Designing an antibody Fv against the toxin RelE

A lone tryptophan sits on a strand of RelE, the toxin of a bacterial addiction module. It belongs to a surface that mixes nonpolar side chains and open backbone with a cluster of lysines and arginines, and this surface was the target for an antibody Fv.

Target sequence: MKVTFAAGASGRSYFEKFIEGLSVQDRAVVLAVFKDIQDHGFDAKGCEFRPIEGKLWEIKIRAPTGGYRFFYAMFATGHIHVLHSYKKQGRKAPVKELEVARKRLREDLGHEK

Starting Fv: VH: EVQLQQSGPELVKPGASVKMSCKASGYTFTDYFMHWVKQKPGQGLEWIGYIDPDDGETKYNEKFKGKATLTSDKSSSTAYMELSSLTSEDSAVYYCARGTTMGYWGQGTLVTVSA VL: DIVMTQSPATLSVTPGDRVSLSCRASQSVDFTVHWYRQKSHESPRLLIKYASQLASGIPSRFSGSGSGSDFTLSINSVEPEDVGVYYCQNLYSDTYTFGSGTKLEIK

Modelled complex:
């Protein structure tokens, strides 16, 4: 599985910035799961995948201090593009986090043209 | 080994409610969504909804909003579905199925609605 | 809502035949189609996930193909234990619609 990450104007990915703010133990789990996704695709362990809307999907990862969510889109059968990362607080996904993912999806799909 | 053990058959009257269970074992209950699927005798499969046992988030097929209520109990690793205001159209086998790919299914719960 | 149309409704075959089962979505669903087999008096069993990925423990005689709106499940040499009803399912936009099913029978 090819995994790419949305990035800002600086070229640094939003994912890299997000994981730098995590505890050592949570970061280790998140990185290990993404490595397993690269190696085993949708058979990866320690996570669950679900569709959200249109091309937008979500990866759920449980880590030692909390639950994490990663919005992504499939750009091709063997390629996922990670758009936004957040730590889940409460029972519902925050509308603001979904809006960020929608915006970045539009931006990055537009550049694929 | 992953197992989903569903509660036994129910014979109920029109207008009543029924609550069935799906007890999970062999995996971490909160890691996967739990789906529910209806199958009328001799007919196809119809998706009802899912629950995330980790946080209680649910989603329903619009057709089943107001008919089905999904809950779960982390401490017993059990998912529940309640069907309300039963009619003969609710007579079916109801399955629980684990995960977005529905790789593991319970054995089904037969509900018979009879006057 | 997305409608999943399966054809044929019933398929009668001889063991060893190569068969193809069709599933058509009413709109594009990308690659988000799963295939299941349900034997008589049993729960459904996942065969193919995400259009073309063989599920764990499923024999290699099963394969899946397609994208967008047209999907195919193929069995390259049918065996007697393959009798049952085959369902496709889409997952597009967090909806989980099953097709009407194709019944596979042995002559």
């Amino acid at each position: 599985m090819k995994v790419t990450f949305a990035a800002g104007a600086s070229g640094r990915s939003y994912f890299e910035k997000f994981i730098e703010g995590l505890s050592v133990q949570d970061r280790a789990v998140v990185l290990a799961v993404f490595k397993d996704i690269q190696d085993h695709g949708f058979d990866a362990k320690g996570c669950e995948f679900r569709p959200i809307e249109g091309k937008l999907w979500e990866i759920k990862i449980r880590a030692p201090t909390g639950g994490y969510r990663f919005f992504y889109a499939m750009f091709a059968t063997g390629h996922i593009h990670v758009l936004h990362s957040y730590k889940k607080q409460g029972r519902k996904a925050p509308v603001k986090e979904l809006e960020v993912a929608r915006k970045r999806l539009r931006e990055d799909l537009g550049h694929e043209k | 080994e992953v197992q989903l053990q569903q509660s036994g058959p129910e014979l109920v009257k029109p207008g009543a409610s029924v609550k069935m269970s799906c007890k999970a074992s062999g995996y971490t209950f909160t890691d996967y969504f739990m789906h529910w699927v209806k199958q009328k005798p001799g007919q196809g499969l119809e998706w009802i909804g899912y629950i995330d046992p980790d946080d209680g988030e649910t989603k329903y097929n619009e057709k089943f909003k107001g008919k089905a209520t999904l809950t779960s109990d982390k401490s017993s690793s059990t998912a529940y579905m309640e069907l309300s205001s039963l009619t003969s159209e609710d007579s079916a086998v109801y399955y629980c199925a684990r995960g977005t790919t529905m790789g593991y299914w319970g054995q089904g719960t037969l509900v018979t609605v009879s006057a | 809502d997305i409608v999943m149309t399966q054809s044929p409704a019933t398929l009668s075959v001889t063991p060893g035949d190569r068969v193809s089962l069709s599933c058509r979505a009413s709109q594009s669903v990308d690659f988000t189609v799963h295939w299941y087999r349900q034997k008589s008096h049993e729960s459904p069993r996942l065969l193919i996930k995400y259009a073309s990925q063989l599920a764990s423990g499923i024999p290699s005689r099963f394969s899946g193909s397609g994208s967008g709106s047209d999907f195919t499940l193929s069995i390259n040499s049918v065996e007697p234990e393959d009798v049952g009803v085959y369902y496709c399912q889409n997952l597009y936009s967090d909806t989980y619609t099953f097709g009407s099913g194709t019944k596979l029978e042995i002559k």

Every structure and every effect on binding here was computed, not measured. Binder residues are marked VH or VL and numbered sequentially along each chain, while unmarked residues belong to RelE. At the start, acidic residues in VH CDR-H2 faced the basic cluster, and VL covered Phe42, Trp57 and the stretch from Pro51 to Lys55.

Round 1 tried VH F33E + VL Q53K + VL D94I, which was predicted to make the Fv bind far worse. VH Phe33 had rested on Glu48 and Arg50, VL Gln53 had grazed Phe42, and VL Asp94 had lain against Pro51 and Ile52. The variant could not be placed reliably, and no single swap could be blamed.

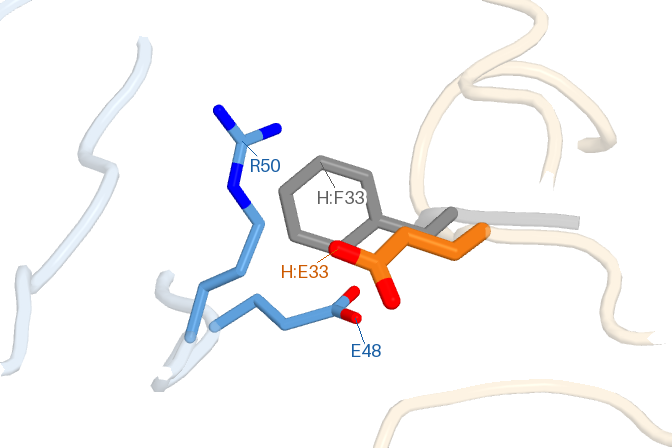
VH F33E near Glu48 and Arg50, with the old side chain gray, the new one orange and the target's residues blue. These views use one predicted model apiece and draw its polar contacts as dashes; the text follows the consensus of the predictions, so the two can differ.

In round 2, the VL Y92I swap sharply reduced predicted affinity. This CDR-L3 tyrosine had lain against Gly54, and no dependable complex emerged without it. Glycine leaves the backbone exposed, and a branched isoleucine may fit that surface less well than tyrosine.

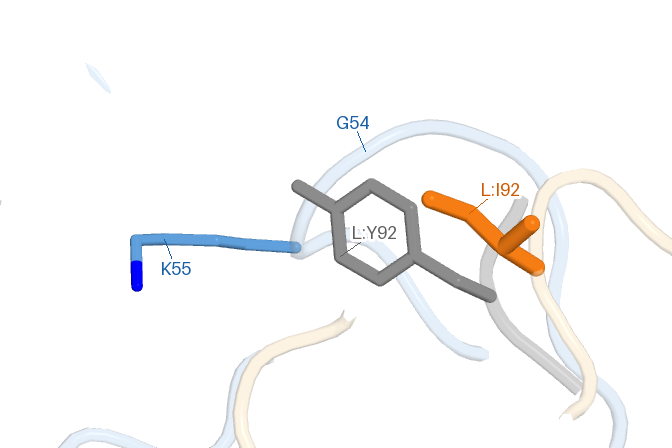
VL Y92I beside Gly54 and Lys55.

For round 3, VH T30N + VH D54E + VL Y50V, expected affinity was about the same. VH Asn30 lost a backbone hydrogen bond to Lys60, while VH Glu54 traded a salt bridge with Arg62 for bridges with Lys60, Arg69 and Lys88. VL Val50 kept Phe42 but exchanged Trp57 for Met74. Neighbouring VH acids lost bridges to Arg69 and Lys88, suggesting that charge pairs were mostly reshuffled. The swaps were not kept.

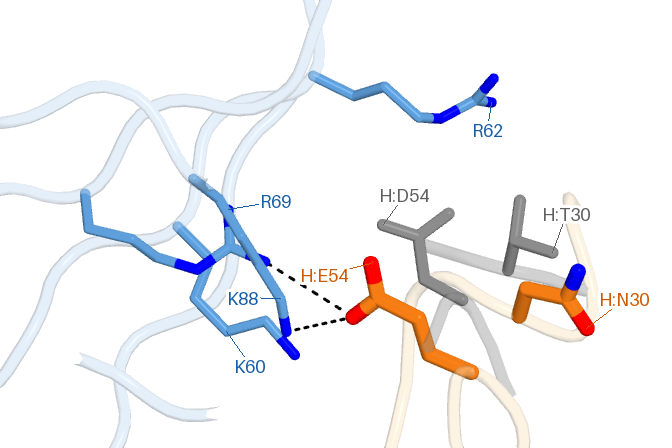
VH D54E + VH T30N with Lys60, Arg62, Arg69 and Lys88.

With VL F31H + VL T32F + VL Y96V in place in round 4, RelE was predicted to be engaged far worse. The original residues had met Thr77 (faintly), Trp57 and Pro51, respectively. The new complex was too uncertain to show which change mattered.

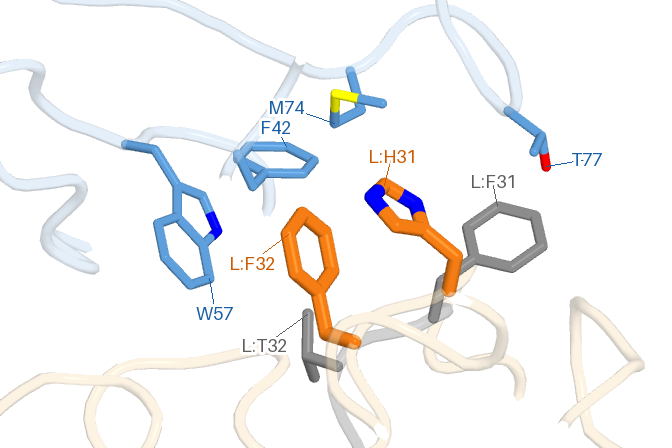
VL F31H + VL T32F near Phe42, Trp57, Met74 and Thr77.

Round 5 brought VL Q53L, which made little difference to modelled binding. In CDR-L2, leucine settled against Phe42, which glutamine had only brushed. The extra nonpolar contact brought no evident benefit, so glutamine stayed.

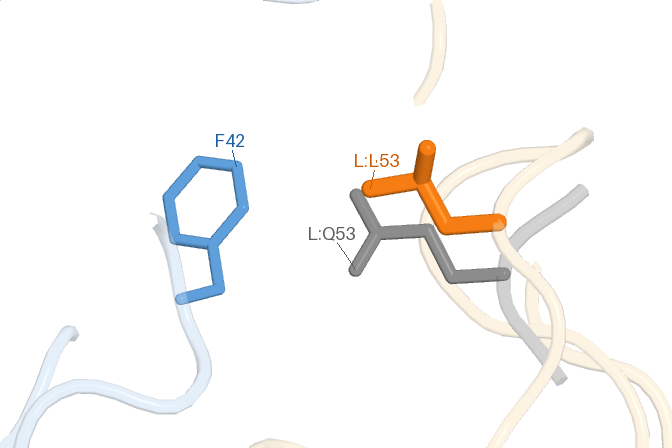
VL Q53L beside Phe42.

In round 6, VL Y50T + VL Y92F + VL S93R severely compromised computed affinity. VL Tyr50 had covered Phe42 and Trp57, VL Tyr92 had met Gly54, and VL Ser93 had touched Glu53 and hydrogen bonded to the Gly54 backbone. With three changes and no trustworthy structure, the cause remained open.

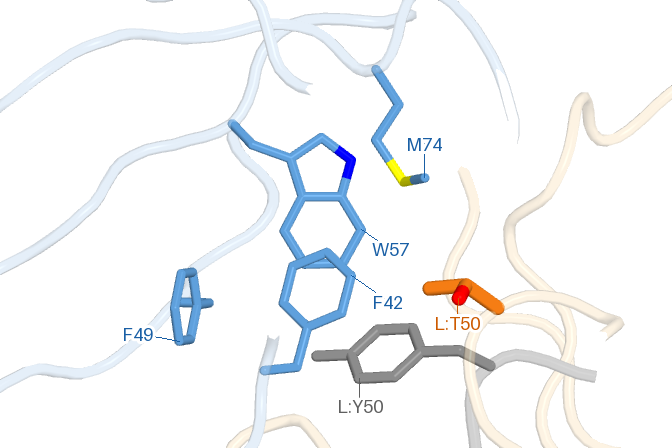
VL Y50T among Phe42, Phe49, Trp57 and Met74.

Predicted affinity for round 7, VL D30W + VL S93N + VL D94L, was lower. VL Trp30 leaned on Lys55 and Met74 but gave up the aspartate's salt bridge to Lys55. VL Asn93 kept the bond to Gly54 while losing Glu53, and VL Leu94 still met Pro51 and Ile52. The missing charge pair was a plausible cause, though it was not tested alone.

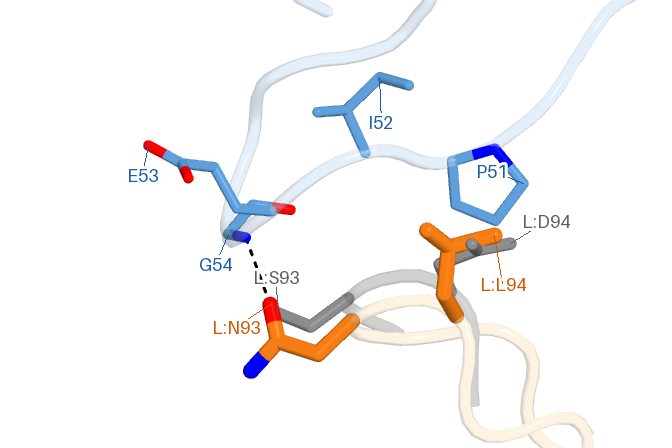
VL S93N + VL D94L along Pro51, Ile52, Glu53 and Gly54.

With VH D55N in round 8, the modelled hold on RelE weakened. This CDR-H2 aspartate had formed salt bridges with Arg69 and Lys88 and a backbone hydrogen bond to Arg91, whereas asparagine only skimmed them. The two side chains are nearly the same size, so the charge probably mattered.

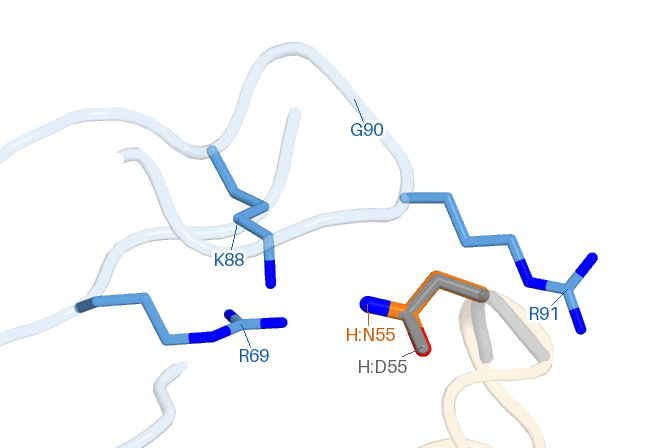
VH D55N with Arg69, Lys88, Gly90 and Arg91.

Round 9 tried VH F33E + VH Y50D + VH D54E, which was predicted to make the Fv bind worse. VH Glu33 paired with Arg50 but sat close to the like-charged Glu48. VH Asp50 lost the tyrosine's hydrogen bond to Arg50, and VH Glu54 bridged Arg62 and Arg69 as neighbouring acids lost partners. Repulsion and lost bonds may have outweighed the new pairs.

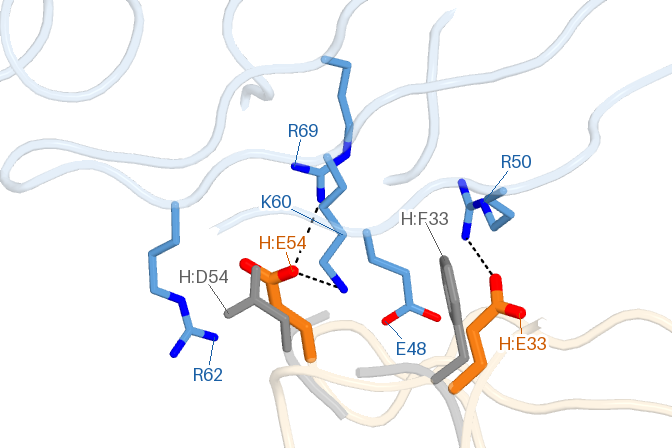
VH F33E + VH D54E with Glu48, Arg50, Lys60, Arg62 and Arg69.

In round 10, the VL T32E swap cut expected affinity steeply. The small CDR-L1 threonine had nestled against Trp57, and the variant found no convincing placement. A long, charged glutamate may simply not fit beside that ring. The starting Fv was still the best design so far.

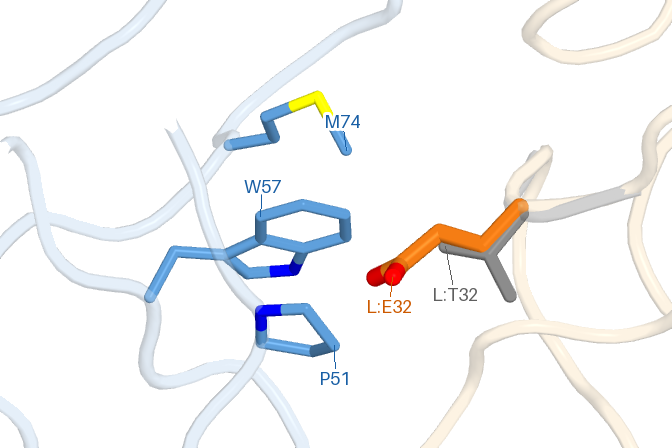
VL T32E, laid onto the earlier design's pose, near Pro51, Trp57 and Met74.

For round 11, VL S93N alone, predicted affinity improved, and the swap was carried forward. Asparagine kept the hydrogen bond to the Gly54 backbone and lost contact with Glu53. Elsewhere, VH Asp54 gained a bridge to Arg69 and VH Asp55 lost its bond to Arg91. These contacts did not clearly explain the gain, but the result pointed to the other swaps as the trouble in round 7.

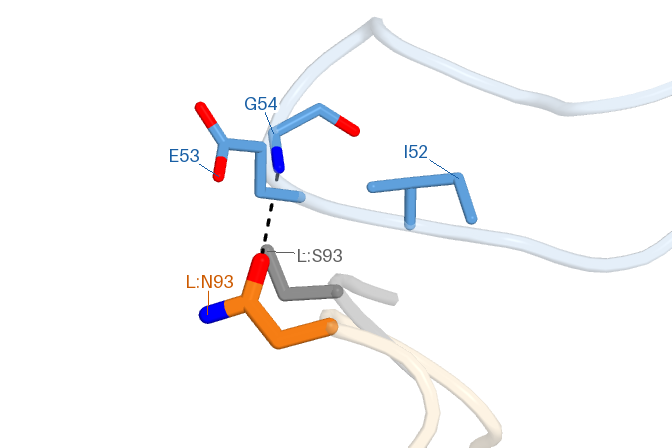
VL S93N beside Ile52, Glu53 and Gly54.

With VL L91V added in round 12, RelE was predicted to be engaged less well than by the best design so far. Valine kept the leucine's contact with Pro51 and also touched Trp57, but VH Phe33 lost Glu48 and VH Tyr50 lost its bond to Arg50. The shorter CDR-L3 side chain may have shifted how the whole Fv sat, and it was dropped.

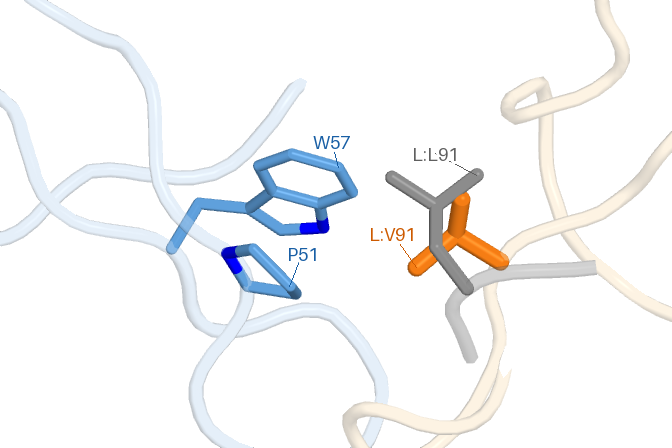
VL L91V near Pro51 and Trp57.

Round 13 combined VH T30L + VL T32D + VL S52N, which made modelled binding stronger. VH Leu30 kept the backbone bond to Lys60 and added contact with Arg62. VL Asp32 stayed against Trp57 and hydrogen bonded to it, while VL Asn52 bonded to Thr77 where serine had no stable partner. All three were kept, though none could be credited alone. Aspartate is one carbon shorter than glutamate, which suggested that length, more than charge, had been the problem in round 10.

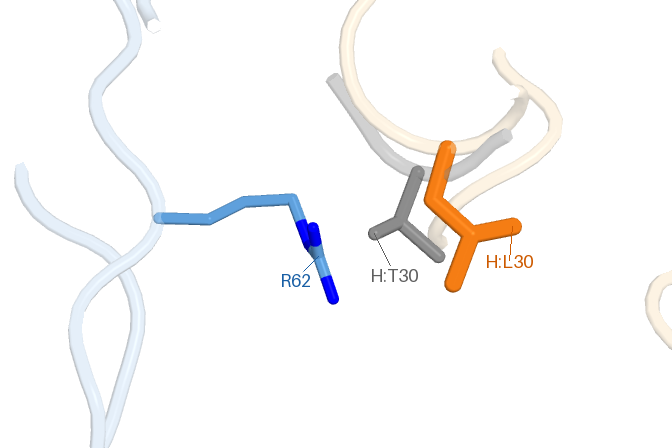
VH T30L beside Arg62.

In round 14, the VH Y32K swap boosted computed affinity and joined the best design so far. The CDR-H1 tyrosine had only skirted Lys45 through Glu48. Lysine hydrogen bonded to the backbone of Ala44 and Cys47 and lay along Glu48. Its flexible chain probably let the amine reach carbonyl oxygens that a rigid ring could not.

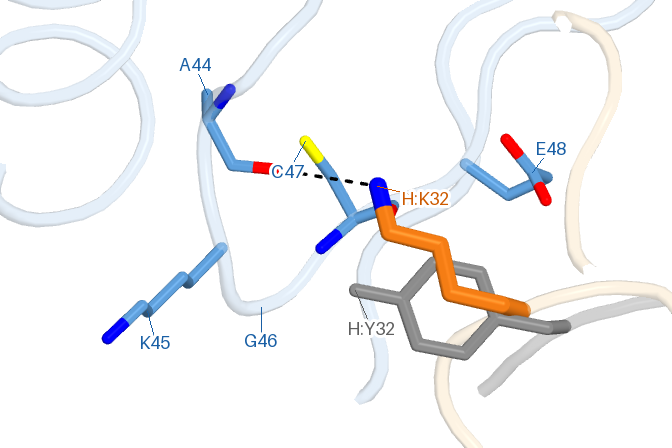
VH Y32K with Ala44, Lys45, Gly46, Cys47 and Glu48.

Expected affinity for round 15, VH L30Y + VL L91Y + VL D94W, was far lower. VH Tyr30 still met Arg62, VL Tyr91 touched Pro51 as well as Trp57, and VL Trp94 met Ile52 instead of Arg50 and Pro51. Elsewhere, VH Asp31 lost its bridge to Arg62, VH Lys74 came near that same positive residue, and VL Tyr50 left Trp57. The added bulk may have pushed the interface out of register, and the set was discarded.

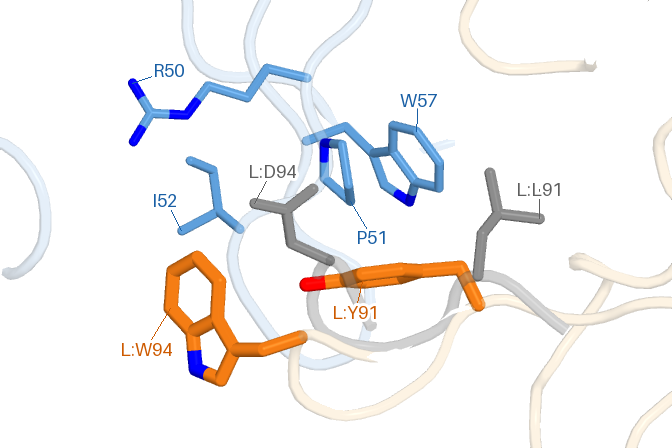
VL D94W + VL L91Y with Arg50, Pro51, Ile52 and Trp57.

With VH L30A in round 16, RelE was predicted to be held about as well as by the best design so far. Alanine still touched Arg62, although VH Tyr50 lost its bond to Arg50. Leucine stayed, but its extra bulk appeared unnecessary.

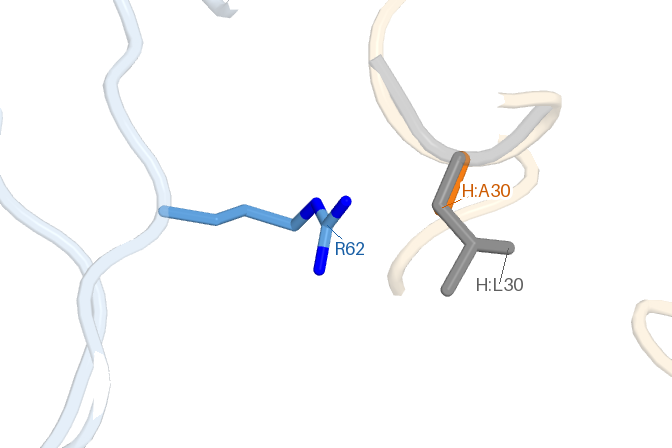
VH L30A beside Arg62.

Round 17 tried VL F31Y, which left modelled binding essentially unchanged. Either ring rested on Met74, and a hydrogen bond regained between VL Asp32 and Trp57 brought no clear advantage. Phenylalanine was retained.

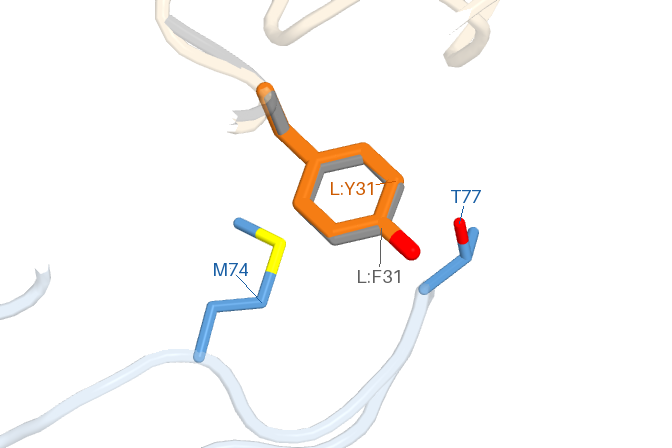
VL F31Y near Met74 and Thr77.

The best design overall was the one from round 14, carrying VH T30L + VH Y32K + VL T32D + VL S52N + VL S93N. It was predicted to bind far better than the starting Fv, and its interface was modelled with confidence.

Final Fv: VH: EVQLQQSGPELVKPGASVKMSCKASGYTFLDKFMHWVKQKPGQGLEWIGYIDPDDGETKYNEKFKGKATLTSDKSSSTAYMELSSLTSEDSAVYYCARGTTMGYWGQGTLVTVSA VL: DIVMTQSPATLSVTPGDRVSLSCRASQSVDFDVHWYRQKSHESPRLLIKYANQLASGIPSRFSGSGSGSDFTLSINSVEPEDVGVYYCQNLYNDTYTFGSGTKLEIK

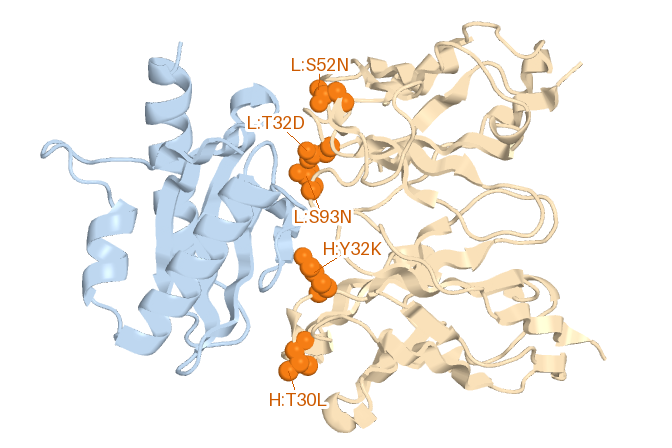
The whole final complex, with RelE pale blue, the Fv pale orange and the side chains that differ from the start as orange spheres.

On the VH side, the predictions favored acids at positions 31, 52, 54, 55 and 57, facing Arg50, Lys60, Arg62 and Lys88, with the clearest evidence for VH Asp55. They also favored lysine at VH 32 to reach the backbone of Ala44 and Cys47, next to a retained VH Phe33 over Glu48 and Arg50. On the VL side, they favored tyrosine at 92 and asparagine at 93 against Gly54, leucine at 91 and a short side chain at 32 beside Trp57, and probably an acid at 30 for Lys55. VH 30, VL 31 and VL 53 each tolerated a single swap.

The changes to avoid, by these predictions, were neutralizing VH Asp55, placing a long side chain at VL 32, and putting valine at VL 91 or isoleucine at VL 92. Less certainly, since they came only in combinations, the same went for an acid at VH 33 next to Glu48 and for several added aromatic rings at once.